The surface that this binder covers on the regulatory protein RecX from Anaerolineae is mostly helical. Acidic side chains cluster toward one end, tyrosine and glutamine side chains lie in the middle, and leucine, alanine and another tyrosine form a more hydrophobic patch at the other end. A helical stretch from later in the sequence adds valine, asparagine and methionine alongside.

The target sequence is: MLQSKKRVADAIDYLQEQATLDAAYRRDDDIVHYEKIILVLKRMGYRRAVAYLKTEAAIWRAMKRKQEYDLYRVVLNMVLPPK

The binder is an antibody Fv, and it starts as: VH: EVQLQESGPSLVKPSQTLSLTCSVTGDSIRYFDWSWIRKFPGNKLEYMGYINHSGSTEYHPSLKSRISITRDTSKNQYYLQLNSVTTEDTATYYCARGLPRYWGQGTSVTVSS VL: DIVLTQSPATLSVTPGDSVSLSCRASQSISNYLHWYQQKSHESPRLLIKYASTLESGIPSRFSGSGSGTDFTLSINSVETEDFGMYFCQQLHSWPFTFGGGTKLEIK

Structure prediction before any mutation:
Amino acid sequence: MLQSKKRVADAIDYLQEQATLDAAYRRDDDIVHYEKIILVLKRMGYRRAVAYLKTEAAIWRAMKRKQEYDLYRVVLNMVLPPK
Amino acid sequence: EVQLQESGPSLVKPSQTLSLTCSVTGDSIRYFDWSWIRKFPGNKLEYMGYINHSGSTEYHPSLKSRISITRDTSKNQYYLQLNSVTTEDTATYYCARGLPRYWGQGTSVTVSS
Amino acid sequence: DIVLTQSPATLSVTPGDSVSLSCRASQSISNYLHWYQQKSHESPRLLIKYASTLESGIPSRFSGSGSGTDFTLSINSVETEDFGMYFCQQLHSWPFTFGGGTKLEIK
Repeated sequence: MLQSKKRVADAIDYLQEQATLDAAYRRDDDIVHYEKIILVLKRMGYRRAVAYLKTEAAIWRAMKRKQEYDLYRVVLNMVLPPK
Repeated sequence: EVQLQESGPSLVKPSQTLSLTCSVTGDSIRYFDWSWIRKFPGNKLEYMGYINHSGSTEYHPSLKSRISITRDTSKNQYYLQLNSVTTEDTATYYCARGLPRYWGQGTSVTVSS
Repeated sequence: DIVLTQSPATLSVTPGDSVSLSCRASQSISNYLHWYQQKSHESPRLLIKYASTLESGIPSRFSGSGSGTDFTLSINSVETEDFGMYFCQQLHSWPFTFGGGTKLEIK
């Protein structure tokens, strides 16, 4: 449980860093997605947050939206336990 | 915990290429952004550039013509190449994760004849 | 490029004193400012992110404040391990830039 809190905190930092980079380059396309995922990670319990991320990844994959899918995959890989 | 370790030559002659390696443990370099930062004599820090999770790079405008940051995800390493160095490139070079959040130990590089 | 000016260049204090270090930006950077500590023979360590958020594992005697152009790092009751260099960094606009540093030293 403490390790999952650490992984979630790292994911939040990563998303904040990505939003900062996009703002610094005036590339605003993904900032809304970063902020939404941050909010989910901060406000949901771990299991509900993981379920949300898996659902979003599946939706974006089905829609063939690679950028969105890849974002959720990266976040999932950060919050899930190492294999 | 993530650990970053710089390696490479400590002495490089002017006009040569400086090549440094950052070895990363504790995280996969497929995630996060990975940067090079240098500290000149006199405590001036410069954010040289980074390579992101997809392998795309961004470079400081003053270095853009002679810098290259690359990675090898199978070795969990990323690299700095700085071409055509002068004595003004003498610095301690750090690799780092994020903007940055975690720093390597630093490696001192002197450019001298 | 955005210039960050740190003052004072050197600050001499006795352990137990409370101190403030200044970082001023040449244009507004909102809250996109980080603070780092670097002790002799060590790598920099992130203390404060986004002007006021304390990094995990950093003692609560450190705090950050400010927005726009004027930022402050405060250390409440300096301890002997706090002596060293302090740098600010802006993350508002590429290229990201650092201040020139403030040396915190024992009086």

Every structure and outcome here comes from computation, and none from measurement. Binder residues carry HC or LC for the heavy or light chain, and residues without a prefix belong to the target. Numbering runs sequentially along each chain and follows no antibody scheme. Each variant is made from, and compared with, the best design so far, called the reference.

The way I see it, HC Leu99Ile is a predicted loss for binding. In the starting design, this CDR-H3 leucine rests against the target's Glu17, Thr20 and Leu21. The variant cannot be placed reliably, so there are no new contacts to read. Isoleucine is the same size as leucine but branches closer to the backbone, which suggests that shape matters here as well as hydrophobicity. The leucine stays.

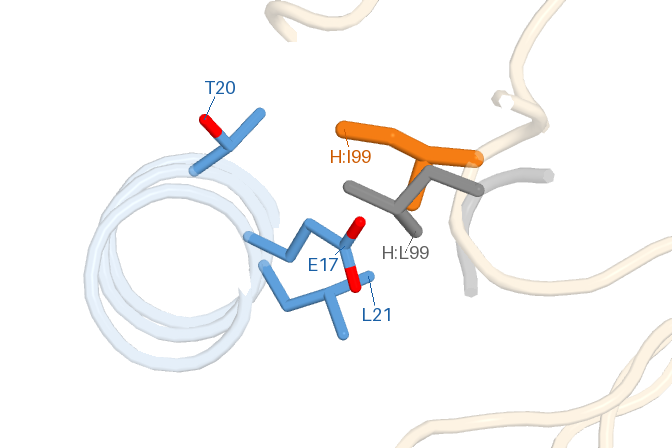
HC Leu99Ile, with the old side chain in gray, the new one in orange, and target residues Glu17, Thr20 and Leu21 in blue. Dashes in these pictures mark polar contacts in a single prediction; some don't hold up in repeat predictions, and the text doesn't count them.

LC Trp94Phe in the binder: likely on par with the reference, according to the prediction. The CDR-L3 tryptophan lies against Tyr25 and hydrogen bonds to it. Phenylalanine keeps the packing but has no side-chain donor for the bond. Elsewhere, a close approach between the negative charges of HC Asp33 and the target's Glu17 disappears. Either the hydrogen bond is worth little or the changes offset each other, and the mutation is not kept.

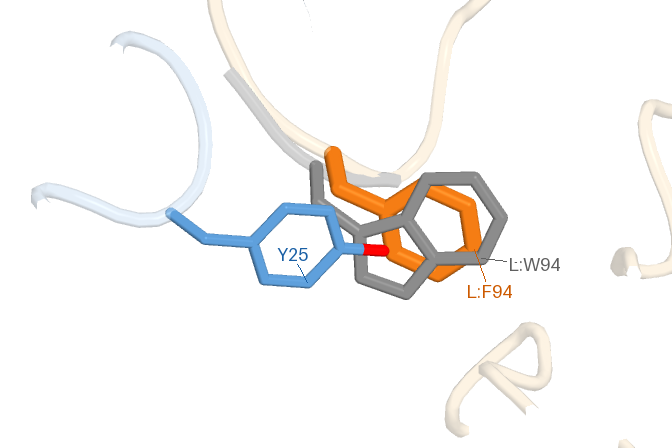
LC Trp94Phe beside the target's Tyr25.

HC Asp33Asn: a better binder, as modelled. The CDR-H1 aspartate hydrogen bonds to Gln18, but it also holds a negative charge near Glu17. Asparagine has nearly the same shape, is neutral and can donate hydrogen bonds, and it bonds to both Glu17 and Gln18. Turning a repulsion into a favorable contact is the probable reason for the gain. The surroundings adjust too: HC His53 settles against Tyr14 and HC Arg97 gains a salt bridge to Asp10, while HC Leu99 loses touch with Thr20. This variant becomes the reference.

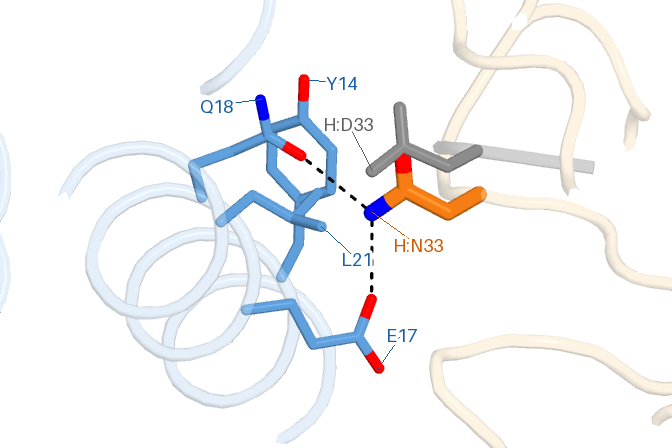
HC Asp33Asn among target residues Tyr14, Glu17, Gln18 and Leu21.

As I read the prediction, LC Phe96Ile is a loss for binding. The CDR-L3 ring covers Leu21 and Ala24 in the hydrophobic patch, whereas isoleucine only grazes Leu21. LC Trp94 picks up contact with Leu21, but HC Leu99 comes away from Glu17 and Leu21, and HC Arg101 no longer leans on Asp13. The smaller side chain seems unable to fill the space, with effects that reach the heavy chain. The phenylalanine is retained.

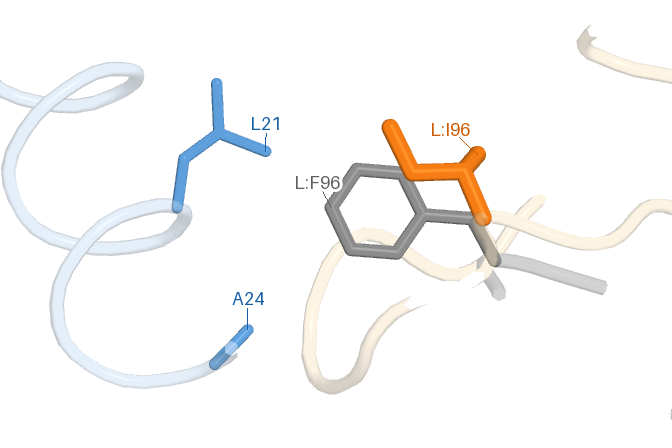
LC Phe96Ile with the target's Leu21 and Ala24.

HC Phe32Leu in the binder: expected to bind more poorly than the reference. This CDR-H1 phenylalanine touches Asp10, Tyr14 and Met78, spanning both helical stretches of the site. Leucine keeps only Tyr14. HC Leu99 regains Thr20, while HC Arg101 loses its packing against Asp13. Leucine is hydrophobic too, so what it probably lacks is the reach and broad face of the ring. The reference is unchanged.

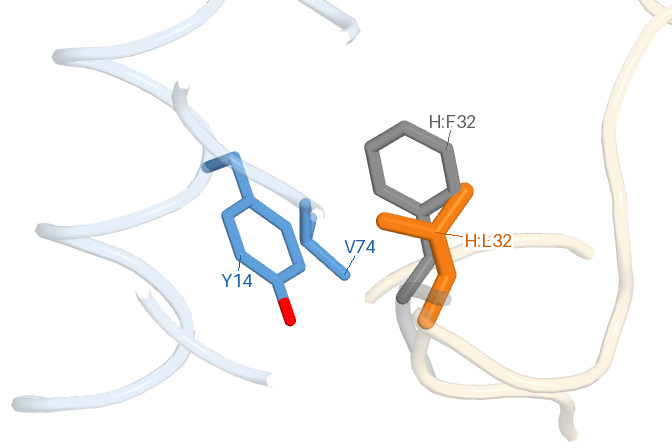
HC Phe32Leu near the target's Tyr14 and Val74, with the old binder laid onto the new pose.

HC Arg97Ser: a much worse binder, by prediction. In the reference, this CDR-H3 arginine forms salt bridges with Asp10 and Asp13. The serine variant yields no trustworthy arrangement of the complex, so the explanation has to come from what is removed. A short, neutral side chain presumably leaves the acidic end of the site without an important positive partner. The mutation is dropped.

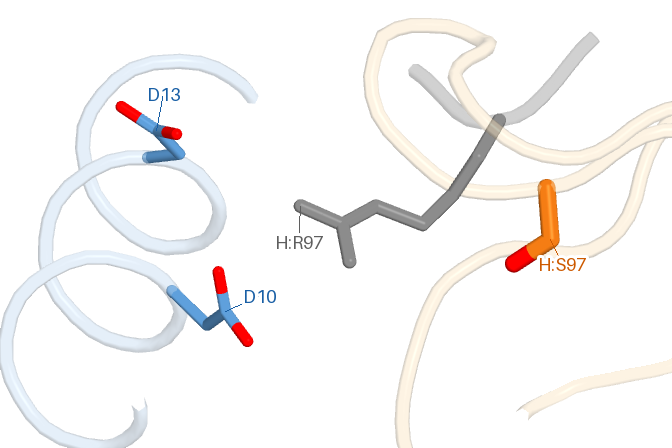
HC Arg97Ser with target residues Asp10 and Asp13.

The way I see it, HC Leu99Tyr is a large loss for predicted binding. Leucine at this CDR-H3 position now sits against Glu17 and Leu21, and with tyrosine the modelled complex is too uncertain to interpret. A long, rigid ring with a polar tip may simply not fit the space that leucine occupies. Taken with the isoleucine result, this points to a position that is particular about shape, and leucine stays.

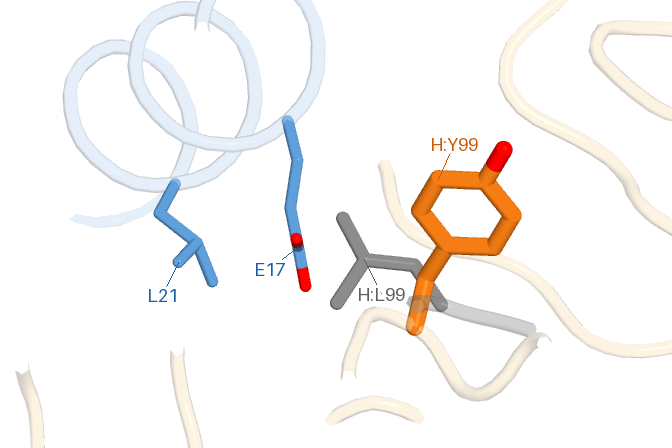
HC Leu99Tyr with the target's Glu17 and Leu21.

LC Lys49Arg in the binder: computed to be about level with the reference. This framework lysine forms a salt bridge with Asp13 in the starting design, but in the current reference it only brushes that residue. Arginine keeps the positive charge and hydrogen bonds to Gln16 instead. The exchange appears to be an even one, perhaps because a polar contact must pay for the water it displaces. Lysine is kept.

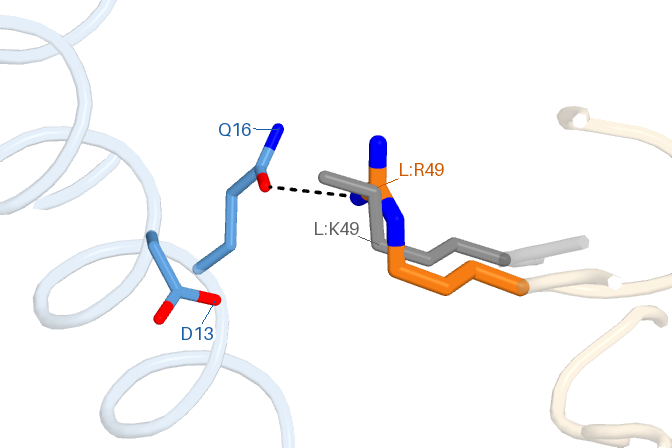
LC Lys49Arg near target residues Asp13 and Gln16.

LC Tyr50His: a worse binder in the prediction. The CDR-L2 tyrosine lies along Gln16 and hydrogen bonds to Thr20. Histidine preserves neither interaction and makes only glancing contact with Thr20. Although it is also aromatic and able to hydrogen bond, it is probably too short to do the same work from this position. The tyrosine remains.

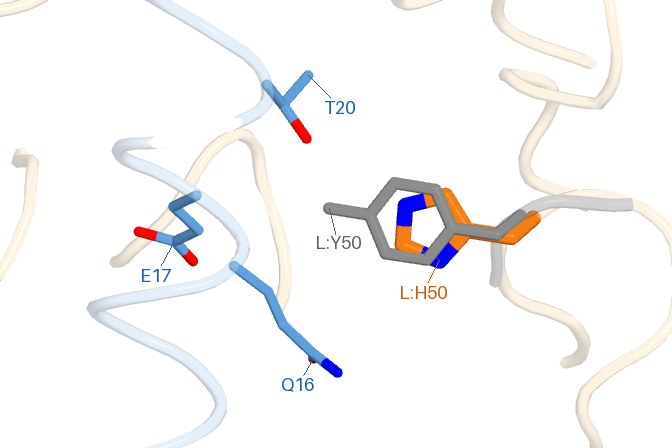
LC Tyr50His with the target's Gln16, Glu17 and Thr20.

As I read it, HC Arg97Lys is a predicted gain for binding. Arginine pairs with Asp10 and Asp13, while lysine pairs with Asp10 alone. In the same structure, however, the backbone of HC Leu99 gains a hydrogen bond to Glu17, and HC His53 reaches Val74. A plausible reading is that the slimmer lysine supplies the charge that serine lacks while letting the loops seat better. This variant becomes the reference, which now carries HC Asp33Asn + HC Arg97Lys.

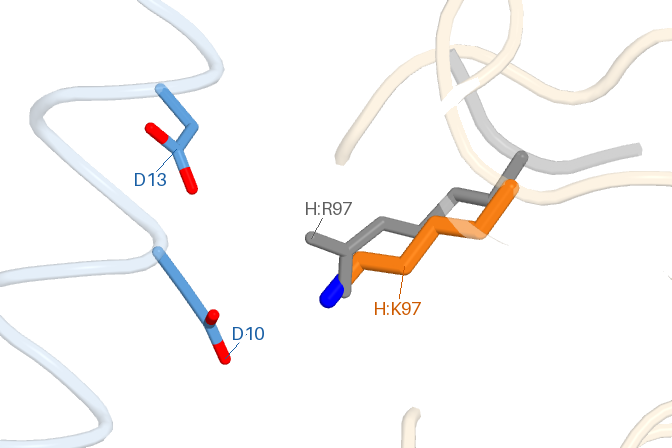
HC Arg97Lys with target residues Asp10 and Asp13.

HC His53Arg in the binder: likely a poorer binder than the reference, as computed. The CDR-H2 histidine hydrogen bonds to Tyr14 and nestles against both Tyr14 and Val74. Arginine keeps the hydrogen bond and the Val74 contact but gives up the packing against Tyr14. A compact ring seems to suit that tyrosine better than a long, flexible chain does, and histidine is retained.

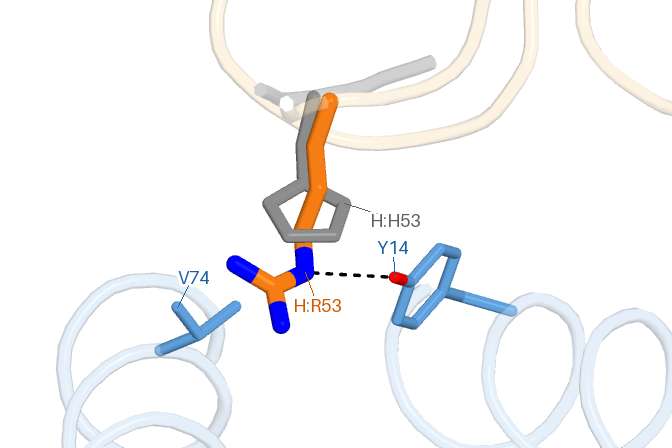
HC His53Arg beside the target's Tyr14 and Val74.

HC Leu99Tyr, now made with HC Lys97 in place: a much worse binder, as modelled. This time the contacts can be read. Tyrosine stays against Glu17 and adds a hydrogen bond to Gln18, but the backbone hydrogen bond to Glu17 and the hydrophobic contact with Leu21 are gone. Making room for the ring appears to cost more than the new bond returns, which agrees with its result on the earlier reference. Leucine stays again.

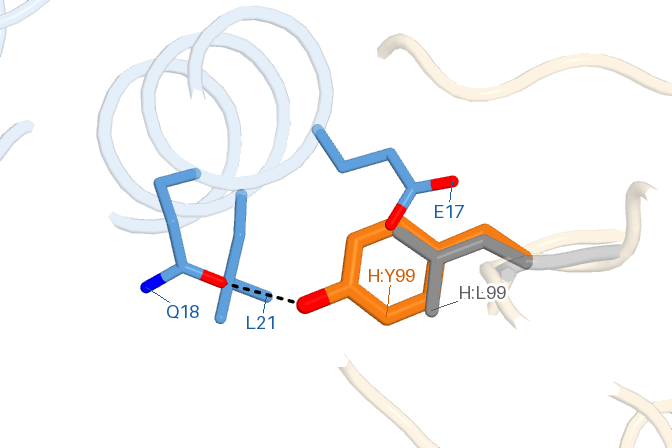
HC Leu99Tyr among target residues Glu17, Gln18 and Leu21.

To my eye, HC Gly98Arg is a large loss for computed binding. The CDR-H3 glycine hardly reaches Glu17, whereas arginine forms salt bridges with Asp13 and Glu17 and presses against Tyr14 and Glu17. CDR-H1 shifts as well: HC Tyr31 trades Met78 for Arg73 and Val74, HC Phe32 trades Asp10 for Val74, and HC Asp27 moves away from the like charge of Asp10. Much of this looks favorable, so the contacts alone do not explain the result. The loop may need glycine's small size or backbone freedom to sit properly. The glycine is kept.

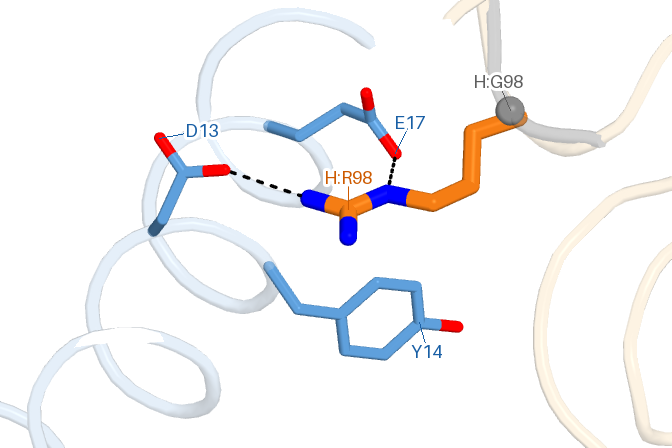
HC Gly98Arg with the target's Asp13, Tyr14 and Glu17, the old binder laid onto the new pose.

HC Asn33Tyr in the binder: predicted to bind far more poorly than the reference. Asparagine here touches Tyr14 and hydrogen bonds to Glu17 and Gln18. Tyrosine spreads over Tyr14, Glu17, Gln18 and Leu21 and keeps a bond to Gln18, but the bond to Glu17 is lost, and HC His53 parts from Val74. Aspartate also lacks that Glu17 bond, which suggests that a precise polar match matters more here than covering extra surface. The ring may crowd its neighbors too. Asparagine remains.

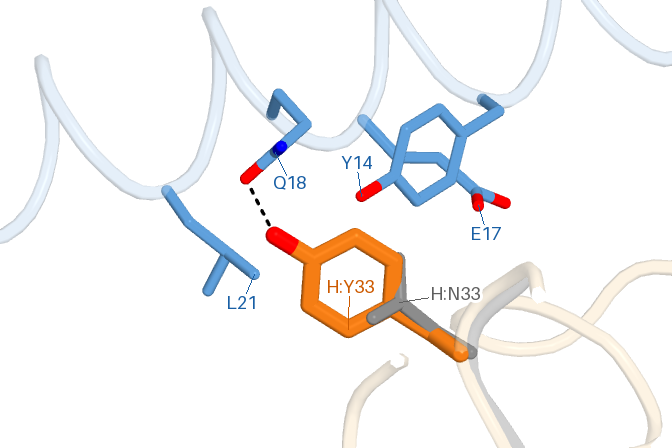
HC Asn33Tyr among target residues Tyr14, Glu17, Gln18 and Leu21.

LC Trp94Asn: a better binder, by prediction. In the current reference, the tryptophan rests against Tyr25 without its earlier hydrogen bond, and asparagine touches the same residue. LC Phe96 now reaches Tyr25 as well, while HC Glu58 loses its hydrogen bond to Tyr25 and LC Glu55 comes near the like charge of Asp13. These mixed changes do not clearly account for the gain. One possibility is that a small side chain lets LC Phe96 close in, which phenylalanine at LC position 94 does not do on the starting design. The mutation is carried forward.

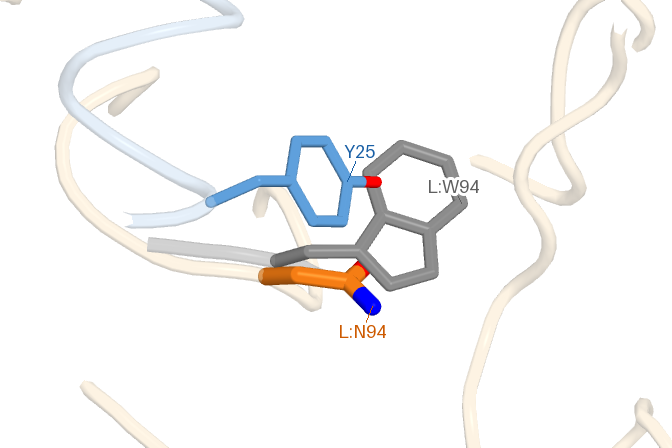
LC Trp94Asn beside the target's Tyr25.

The best design overall is HC Asp33Asn + HC Arg97Lys + LC Trp94Asn. It is predicted to bind far better than the starting design, and its interface is modelled with confidence.

Its sequence is: VH: EVQLQESGPSLVKPSQTLSLTCSVTGDSIRYFNWSWIRKFPGNKLEYMGYINHSGSTEYHPSLKSRISITRDTSKNQYYLQLNSVTTEDTATYYCAKGLPRYWGQGTSVTVSS VL: DIVLTQSPATLSVTPGDSVSLSCRASQSISNYLHWYQQKSHESPRLLIKYASTLESGIPSRFSGSGSGTDFTLSINSVETEDFGMYFCQQLHSNPFTFGGGTKLEIK

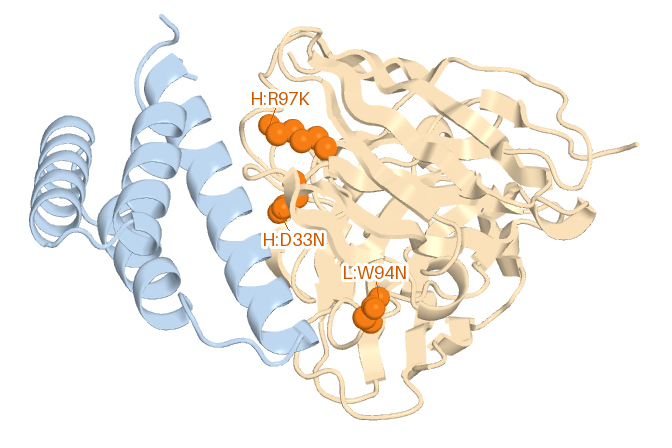
The whole final complex, with the target in pale blue, the binder in pale orange and the side chains that differ from the start as orange spheres.

At the acidic end of this site, the predictions favor positive charge facing Asp10 and Asp13, supplied by HC Lys97, HC Arg101 and LC Lys49. Lysine does better than arginine at HC position 97, while either serves at LC position 49. In the middle, they favor the small, neutral amide of HC Asn33 for hydrogen bonding to Glu17 and Gln18, along with HC Gly98 and HC Leu99 where CDR-H3 meets Glu17 and Leu21.

Around that center, the predictions favor keeping the rings: HC Phe32 across Tyr14 and Met78, HC His53 against Tyr14 and Val74, LC Tyr50 at Gln16 and Thr20, and LC Phe96 over Leu21, Ala24 and Tyr25. LC position 94 is the exception, where asparagine is preferred to tryptophan beside Tyr25.

They disfavor an acid at HC position 33, loss of the charge at HC position 97, smaller replacements for HC Phe32, LC Tyr50 or LC Phe96, and arginine in place of HC His53. Even isoleucine in place of HC Leu99 carries a cost. Added bulk at HC positions 33, 98 and 99 is especially costly to predicted binding, even when the larger side chain makes new contacts.